# Reading a minibinder interface on an E. coli glycosyltransferase-like protein

The target, a glycosyltransferase 2-like prokaryotic type domain-containing protein from Escherichia coli: MLTIITPVHCTSRNDYLYQRTKYFIENSYIDSKIERIIVDFGSLDSIMEEFKTLSKNKGIEFYSLGLKGESFSIGLCRNYGVTKAKKEFITFQDVDLYAPQSIYKSILLRLSSSKEYNYIESVPCLYLSEDYTEEYKKKESWDDAHNDAYQNYQLKNTQVSRCMLLLRQ

The starting binder, 85 residues long: MTRSKEVVSEDGEIRVRISLTRNDEFVVISYDVIQDGFLFREAQTFEIPRVSRAQLAEAIEVKTEKGAELAGFDDLGVEPSDLLN

Predicted starting complex, target first:
Amino acid sequence: MLTIITPVHCTSRNDYLYQRTKYFIENSYIDSKIERIIVDFGSLDSIMEEFKTLSKNKGIEFYSLGLKGESFSIGLCRNYGVTKAKKEFITFQDVDLYAPQSIYKSILLRLSSSKEYNYIESVPCLYLSEDYTEEYKKKESWDDAHNDAYQNYQLKNTQVSRCMLLLRQ
Amino acid sequence: MTRSKEVVSEDGEIRVRISLTRNDEFVVISYDVIQDGFLFREAQTFEIPRVSRAQLAEAIEVKTEKGAELAGFDDLGVEPSDLLN
């Protein structure tokens, strides 16, 4: 039903982005109606091989563009992922975007009832402040931190500056 | 279960729909702007049992305001009670 395309680009294991990307792959919500495609821009070879292995273990399709030394282009990765996408709907989800299981289940429910339309949907995203981000980095479990941030989004913060767009192909 | 309220422009060209969809796990509050076979949707998902009636009422007000703004309406006249029992 839905293809989720995720660009990745990690040049160092000491980068916070490396840990974030690893967490994203290992904790991706898996559903038979969801095709996941990771497109690596030009990660360090040992990191790229690690992400490829992690992706394979989760049933996530993995491609690498091998564009080392180039400025990271999310757009090139997304465009390549679209050429590989096999499901009716497409979305882009970056590795720094958390969504609980209920978000994916509710998306699938909405998409299943949308066959009559040329379809565009915006799934709102909450930006965490720098202070909240620093606090969450200190937590023992990222699952606990993500649940706290999700609940705070529902209760305290209506600020929305980015979205996941769901598009019919 | 889905409950919706729909408002149509005077010329009939634009429809705005405010919806509440519920199952055992979540509640979705959404607006749709529908024109010429195109649908634009924005939705917010709440988990049961954590969501309160007050949060749902606020979400309905926010989605109503956003849908009106996007579609060029001054006011849709949709109240939370139209979708909540």
């Amino acid at each position: 039903m839905l293809t989720i395309i995720t660009p990745v680009h990690c040049t160092s294991r000491n980068d916070y982005l490396y840990q974030r990307t690893k967490y994203f792959i290992e904790n991706s919500y898996i559903d038979s109606k969801i095709e996941r495609i990771i497109v690596d821009f030009g990660s360090l070879d040992s990191i790229m091989e690690e992400f490829k292995t992690l992706s394979k273990n989760k049933g996530i399709e993995f491609y690498s563009l091998g564009l080392k030394g180039e400025s990271f282009s999310i757009g090139l990765c997304r465009n390549y992922g679209v050429t590989k996408a096999k499901k009716e709907f497409i979305t882009f989800q970056d590795v720094d975007l958390y969504a609980p299981q209920s978000i994916y289940k509710s998306i699938l429910l909405r998409l299943s009832s949308s066959k009559e339309y040329n379809y565009i949907e915006s799934v709102p995203c909450l930006y965490l402040s720098e202070d909240y981000t620093e606090e969450y980095k200190k937590k023992e479990s990222w699952d606990d931190a993500h649940n706290d941030a999700y609940q705070n989004y529902q209760l305290k913060n209506t600020q929305v500056s980015r979205c996941m767009l769901l598009l019919r192909q | 279960m889905t409950r919706s309220k729909e408002v149509v422009s005077e010329d009939g060209e634009i429809r705005v729909r405010i919806s509440l969809t519920r199952n055992d796990e979540f509640v979705v509050i959404s607006y749709d702007v529908i024109q010429d076979g195109f649908l634009f949707r924005e939705a917010q998902t709440f988990e049961i049992p954590r969501v309160s009636r007050a949060q749902l009422a606020e979400a309905i007000e926010v989605k109503t305001e956003k849908g009106a703004e996007l579609a060029g309406f001054d006011d849709l006249g949709v109240e939370p009670s139209d979708l909540l029992n």

The binder's fourth strand pairs with the target strand running from Asn118 to Ser122. Nearby, binder Phe26, Thr45 and Glu47 meet the target helix spanning Ser102 to Arg110. Throughout, residues numbered 100 or above belong to the target, and lower numbers to the binder.

All structures and binding outcomes here are computational predictions, not experimental measurements. Each variant is built on, and compared with, the best design so far, called the parent.

## Glu42Arg and Gln55Arg

Q: What follows from Glu42Arg in the pairing strand, with Gln55Arg in the binder's helix?

A: The variant ranks about the same, so the parent stays. Glu42 rests against Pro124, whereas Arg42 rests against Ser122. Gln55 only grazes Leu155, and Arg55 grazes both Leu155 and Tyr153. Neither arginine finds a charged partner.

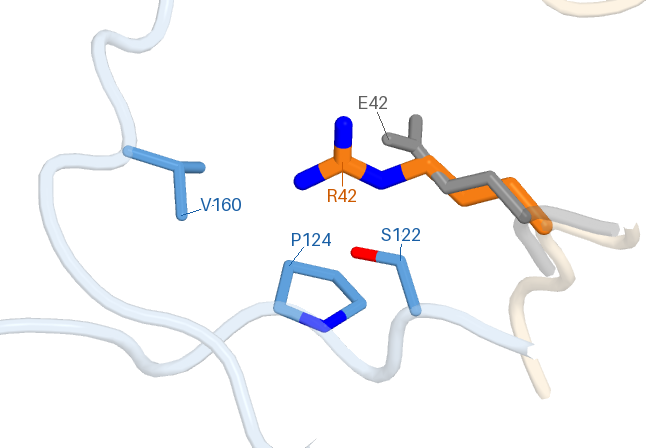
Glu42Arg near Ser122, Pro124 and Val160, with the old side chain gray, the new one orange and target residues blue. These views use one predicted model apiece and draw its polar contacts as dashes; the text counts only contacts that most of the models share.

## Glu42Arg and Thr45Pro

Q: How does the strand respond to Glu42Arg with Thr45Pro?

A: The calculation strongly disfavors the pair and finds no reliable bound arrangement. In the parent, Thr45 touches Ile103 and hydrogen-bonds to Ser106. Proline lacks both the hydroxyl and the backbone NH, and fits poorly in strands. That is a plausible cause, though Arg42 may share the blame.

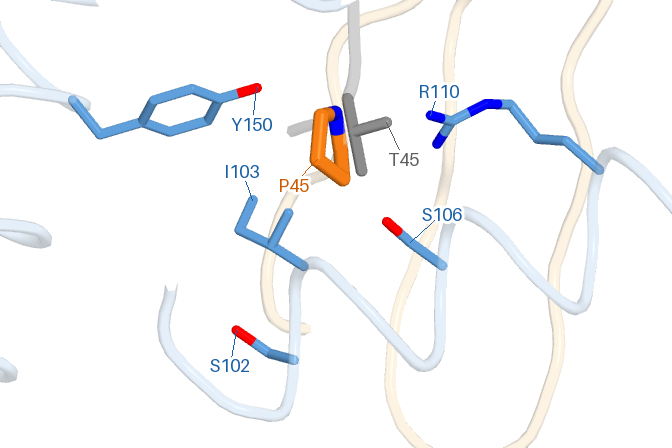
Thr45Pro with Ser102, Ile103, Ser106, Arg110 and Tyr150.

## Ala43Ser and Gln55Lys

Q: What about Ala43Ser in the strand and Gln55Lys in the helix?

A: This variant is predicted to bind better and becomes the parent. Ala43 simply lies against Arg110, but Ser43 hydrogen-bonds to Arg110 and Glu121, and its backbone pairs with Ser122. A small hydroxyl seems well suited to these charged neighbors.

Lys55 replaces a glancing touch with real packing against Leu155 and a hydrogen bond to the Tyr150 backbone. Binder Phe46 and Glu58 also gain contacts with Leu155. The credit cannot be divided between the changes.

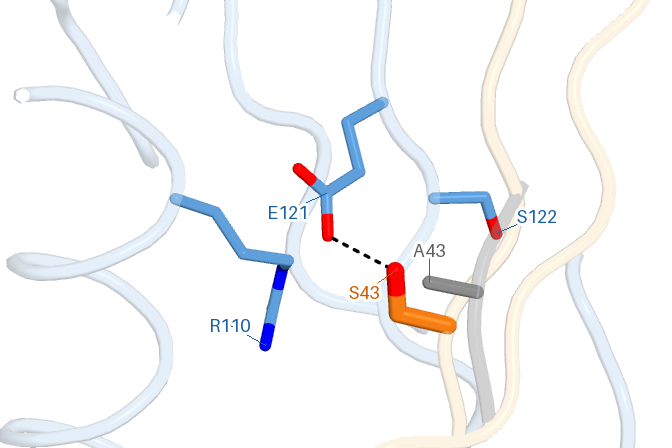
Ala43Ser beside Arg110, Glu121 and Ser122.

## Phe46Ser and Lys66Gln

Q: Where does Phe46Ser in the strand, joined by Lys66Gln in the helix, leave the design?

A: It ranks far worse, and both changes are dropped. Phe46 leans on Leu155 and Lys66 brushes Thr158, while neither replacement keeps a stable contact. Lys55 and Glu58 lose their hold on Leu155 too, suggesting that the large hydrophobic ring helps organize this patch.

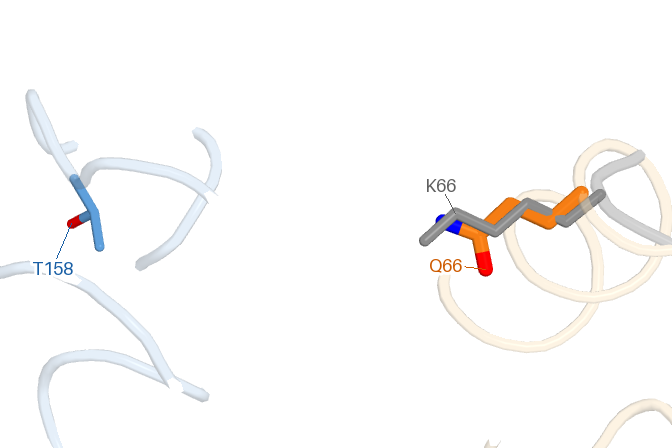
Lys66Gln near Thr158.

## Lys66Gln

Q: And what does Lys66Gln do alone?

A: The variant is expected to be a weaker binder and is set aside. Only the faint touch on Thr158 disappears, which hardly explains the result. The decline is smaller than in the previous variant, so Phe46Ser probably adds harm of its own there.

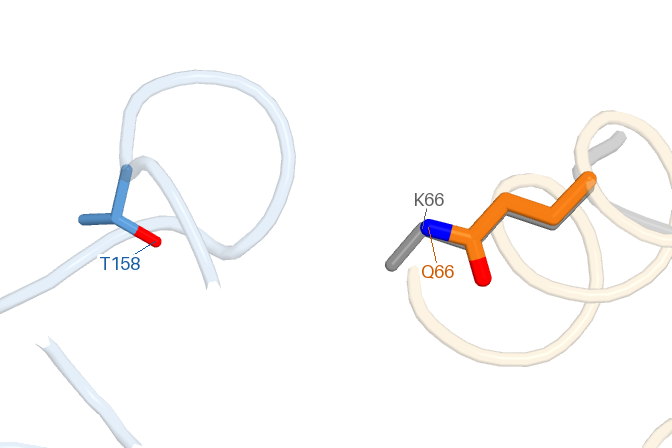
The single change Lys66Gln, shown with Thr158.

## Glu42Arg and Gln44Leu

Q: How do two strand changes, Glu42Arg and Gln44Leu, fare together?

A: They are predicted to bind worse, leaving the parent in place. Glu42 sits against Ser122 and Pro124, and Arg42 keeps only Ser122. Position 44 trades glutamine's contact with Tyr150 for leucine's with Pro124 and Leu155, while Ser43 loses its packing against Arg110. Leucine suits its new nonpolar neighbors, but that apparently does not cover the losses.

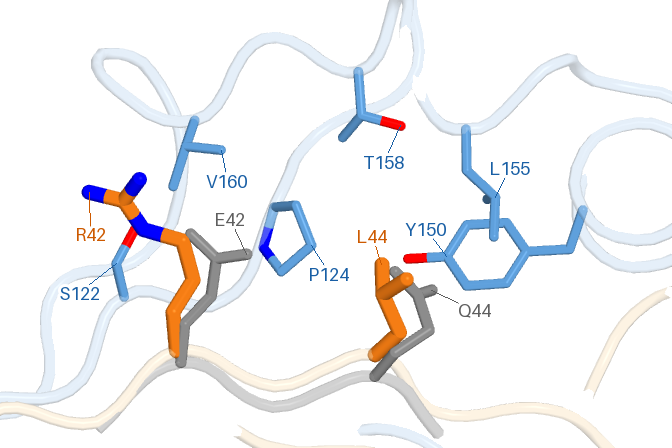
Glu42Arg and Gln44Leu among Ser122, Pro124, Tyr150, Leu155, Thr158 and Val160.

## Glu42Arg and Arg50Tyr

Q: Suppose Glu42Arg comes with Arg50Tyr, in the loop after the strand?

A: The design is expected to be a much weaker binder, and neither change is kept. Arg42 retains its neighbors and even hydrogen-bonds to Ser122. Tyr50, however, gives up arginine's hydrogen bond to Asn147 and lies against Tyr150 and Gln151. Thr45 loses packing with Ser106, Phe46 leaves Leu155, and Glu58 loses its bond to that residue's backbone. The ring may unsettle the region, but its effect is not isolated.

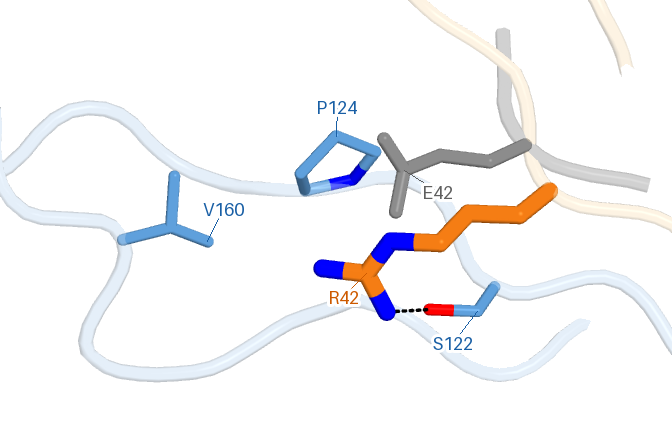
Glu42Arg with Ser122, Pro124 and Val160.

## Gln44Leu and Lys66Gln

Q: What comes of combining Gln44Leu with Lys66Gln?

A: The calculation has no real preference, so the parent stands. Position 44 moves from Tyr150 to Leu155, and Phe46 picks up Tyr150. Gln66 skims Lys156 instead of Thr158, and Glu42 gains a hydrogen bond to Ser122. Since Lys66Gln alone ranks worse on this parent, Leu44 seems to compensate.

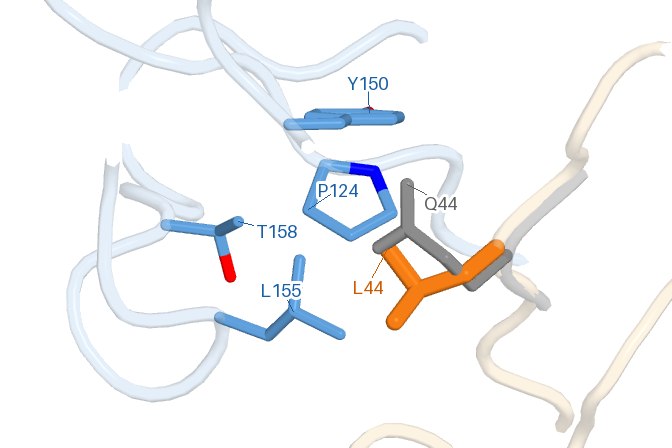
Gln44Leu amid Pro124, Tyr150, Leu155 and Thr158.

## Gln44Leu and Phe46Ser

Q: What happens when Gln44Leu accompanies Phe46Ser?

A: The pair is favored by the calculation, giving a new parent. The positions swap partners: 44 goes from Tyr150 to Leu155, and 46 from Leu155 to Tyr150. Binder Val51 also settles against Tyr150, and hydrogen bonds involving backbone atoms link Thr45 to His146 and Ser52 to Gln151. Some packing is lost at Ser43 and Thr45.

Leucine probably takes over phenylalanine's hydrophobic job, while the small serine lets the loop approach. That would explain why Ser46 fares so differently without Leu44.

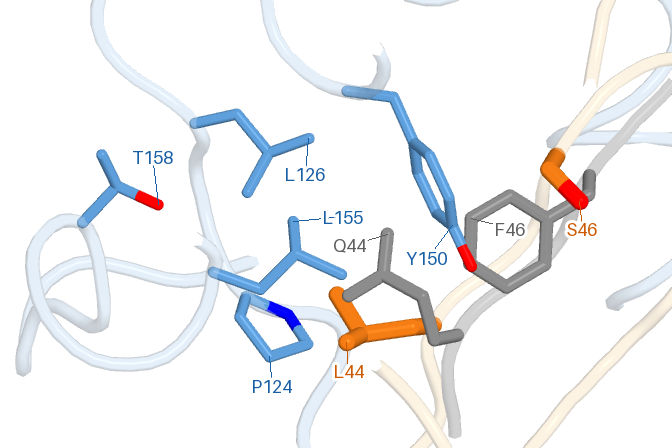
Gln44Leu and Phe46Ser with Pro124, Leu126, Tyr150, Leu155 and Thr158.

## Leu56Gln and Glu58Asp

Q: How does the helix take Leu56Gln and Glu58Asp?

A: Binding is predicted to be far worse, with no trustworthy placement on the target, and the variant is discarded. In the parent, Glu58 lies along Leu155 and hydrogen-bonds to its backbone. Aspartate, one carbon shorter, may not reach. Leu56 only skirts Tyr150, but a polar replacement could disturb the binder's own packing. Either change might be responsible.

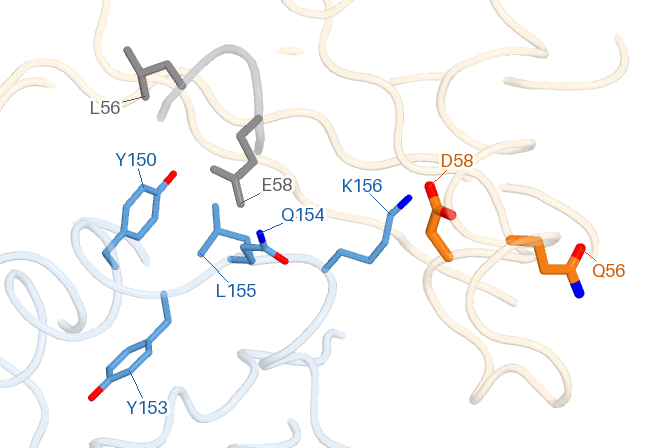
Glu58Asp and Leu56Gln laid onto the parent's pose, with Tyr150, Tyr153, Gln154, Leu155 and Lys156.

## Lys66Gln

Q: What does Lys66Gln do on the parent carrying Leu44 and Ser46?

A: Here it is expected to give a stronger binder, and it is carried forward. Lys66 has no lasting target contact in this parent, and Gln66 just brushes Lys156. So light a touch explains little, particularly as the same change ranks worse on the earlier parent. Its effect seems to depend on context.

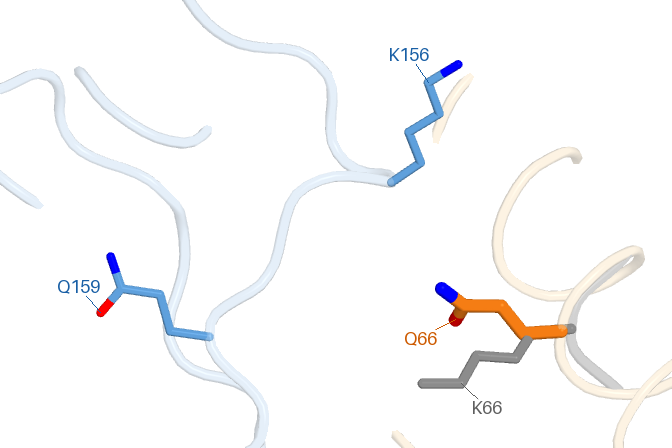
Lys66Gln near Lys156 and Gln159.

## Val62Thr

Q: What is the effect of Val62Thr in the helix?

A: The variant ranks worse, so valine stays. Val62 nestles against Leu155 and Lys156, whereas Thr62 keeps only Lys156. The two side chains are nearly the same shape, with a hydroxyl replacing a methyl, so the likely cost is the lost hydrophobic contact with Leu155.

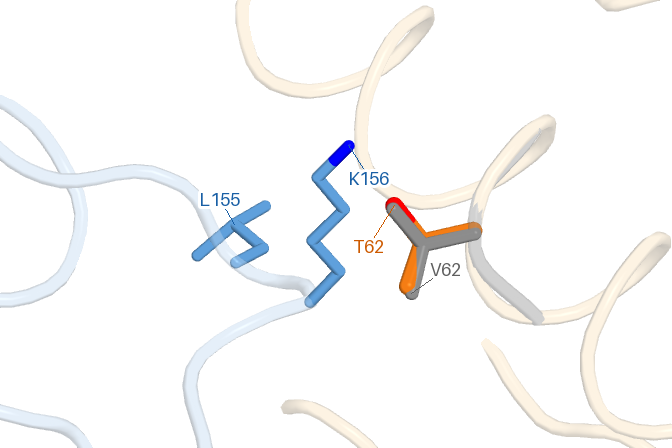
Val62Thr beside Leu155 and Lys156.

## Glu42Arg

Q: What does Glu42Arg do by itself?

A: It is heavily disfavored by the calculation and is not adopted. The parent's Glu42 hydrogen-bonds to Ser122 and fits against both Ser122 and Pro124. With arginine, no dependable complex emerges. A longer, oppositely charged side chain may fit this interface poorly, although the starting design tolerates it alongside Arg55, when Glu42 has no such bond to lose.

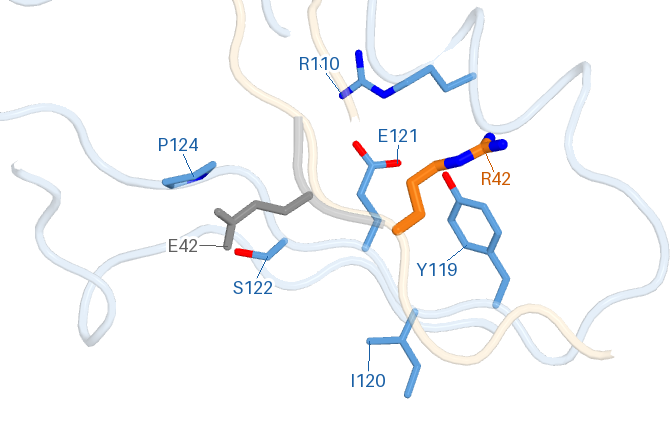
Glu42Arg laid onto the parent's pose, with Arg110, Tyr119, Ile120, Glu121, Ser122 and Pro124.

## Glu42Arg and Leu70Arg

Q: What if Glu42Arg is paired with Leu70Arg in the helix?

A: This variant ranks far below the parent and is dropped. Its placement is again too uncertain to read. Leu70 has no regular target contact in the parent, and Arg42 alone produces a similar result, so little can be learned about position 70.

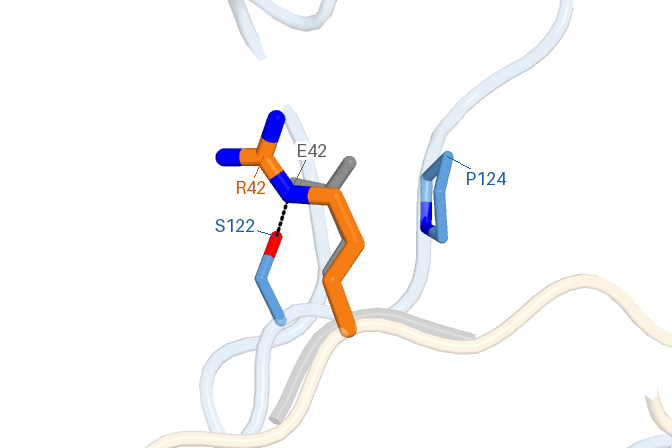
Glu42Arg next to Ser122 and Pro124.

## Glu42Arg and Val78Ile

Q: How does Glu42Arg fare with Val78Ile, in a binder loop?

A: The prediction is for much worse binding, and the parent is retained. Neither valine nor isoleucine at 78 engages the target. Arg42 still touches Ser122 but loses the hydrogen bond and the Pro124 contact. Farther away, Thr45 loses its bond to His146 and Lys55 releases Tyr150, despite new packing by Phe38 and Leu44. Arg42 is the likelier cause, given its effect alone.

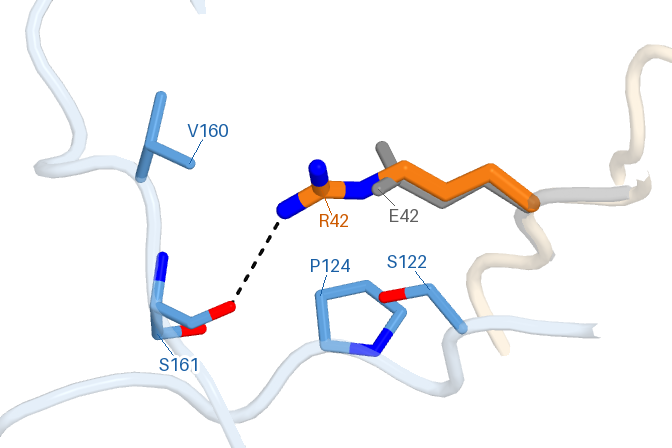
Glu42Arg with Ser122, Pro124, Val160 and Ser161.

## The best design

It carries Ala43Ser, Gln44Leu, Phe46Ser, Gln55Lys and Lys66Gln, and ranks far better than the start, with a confidently predicted interface.

Its sequence: MTRSKEVVSEDGEIRVRISLTRNDEFVVISYDVIQDGFLFRESLTSEIPRVSRAKLAEAIEVKTEQGAELAGFDDLGVEPSDLLN

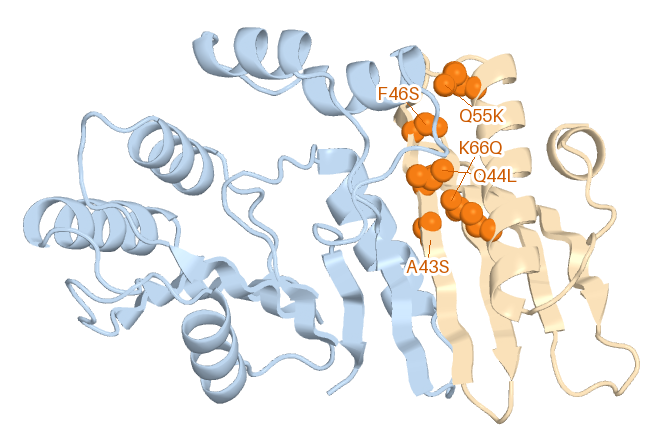
The final complex, with the target pale blue, the binder pale orange and side chains that differ from the start as orange spheres.

## What this target wants

The predictions favor a binder strand whose backbone, from Gly37 to Ser43, pairs with target Asn118, Ile120 and Ser122. Along it, they favor glutamate at 42 for Ser122 and Pro124, and a small hydroxyl at 43 for Arg110 and Glu121. Against the neighboring target helix, the best design keeps Thr45 bonded to Ser106, Glu47 bonded to Ser102, Phe26 against Leu109 and Glu25 in a salt bridge with Lys105. Of these four, only position 45 is varied here.

Around target Leu155, the calculation prefers nonpolar side chains, Leu44 and Val62, together with long polar ones, Lys55 and Glu58, that reach the target backbone. Serine at 46 is favored when Leu44 covers Leu155. Arg50 forms a salt bridge with Asp144, and Gln66 is favored only in the later context.

The predictions argue against arginine at 42 in the improved designs, threonine at 62, and removing Phe46 without a hydrophobic substitute nearby. Pro45, Tyr50, Gln56 and Asp58 also warrant caution, though each appears only alongside another change.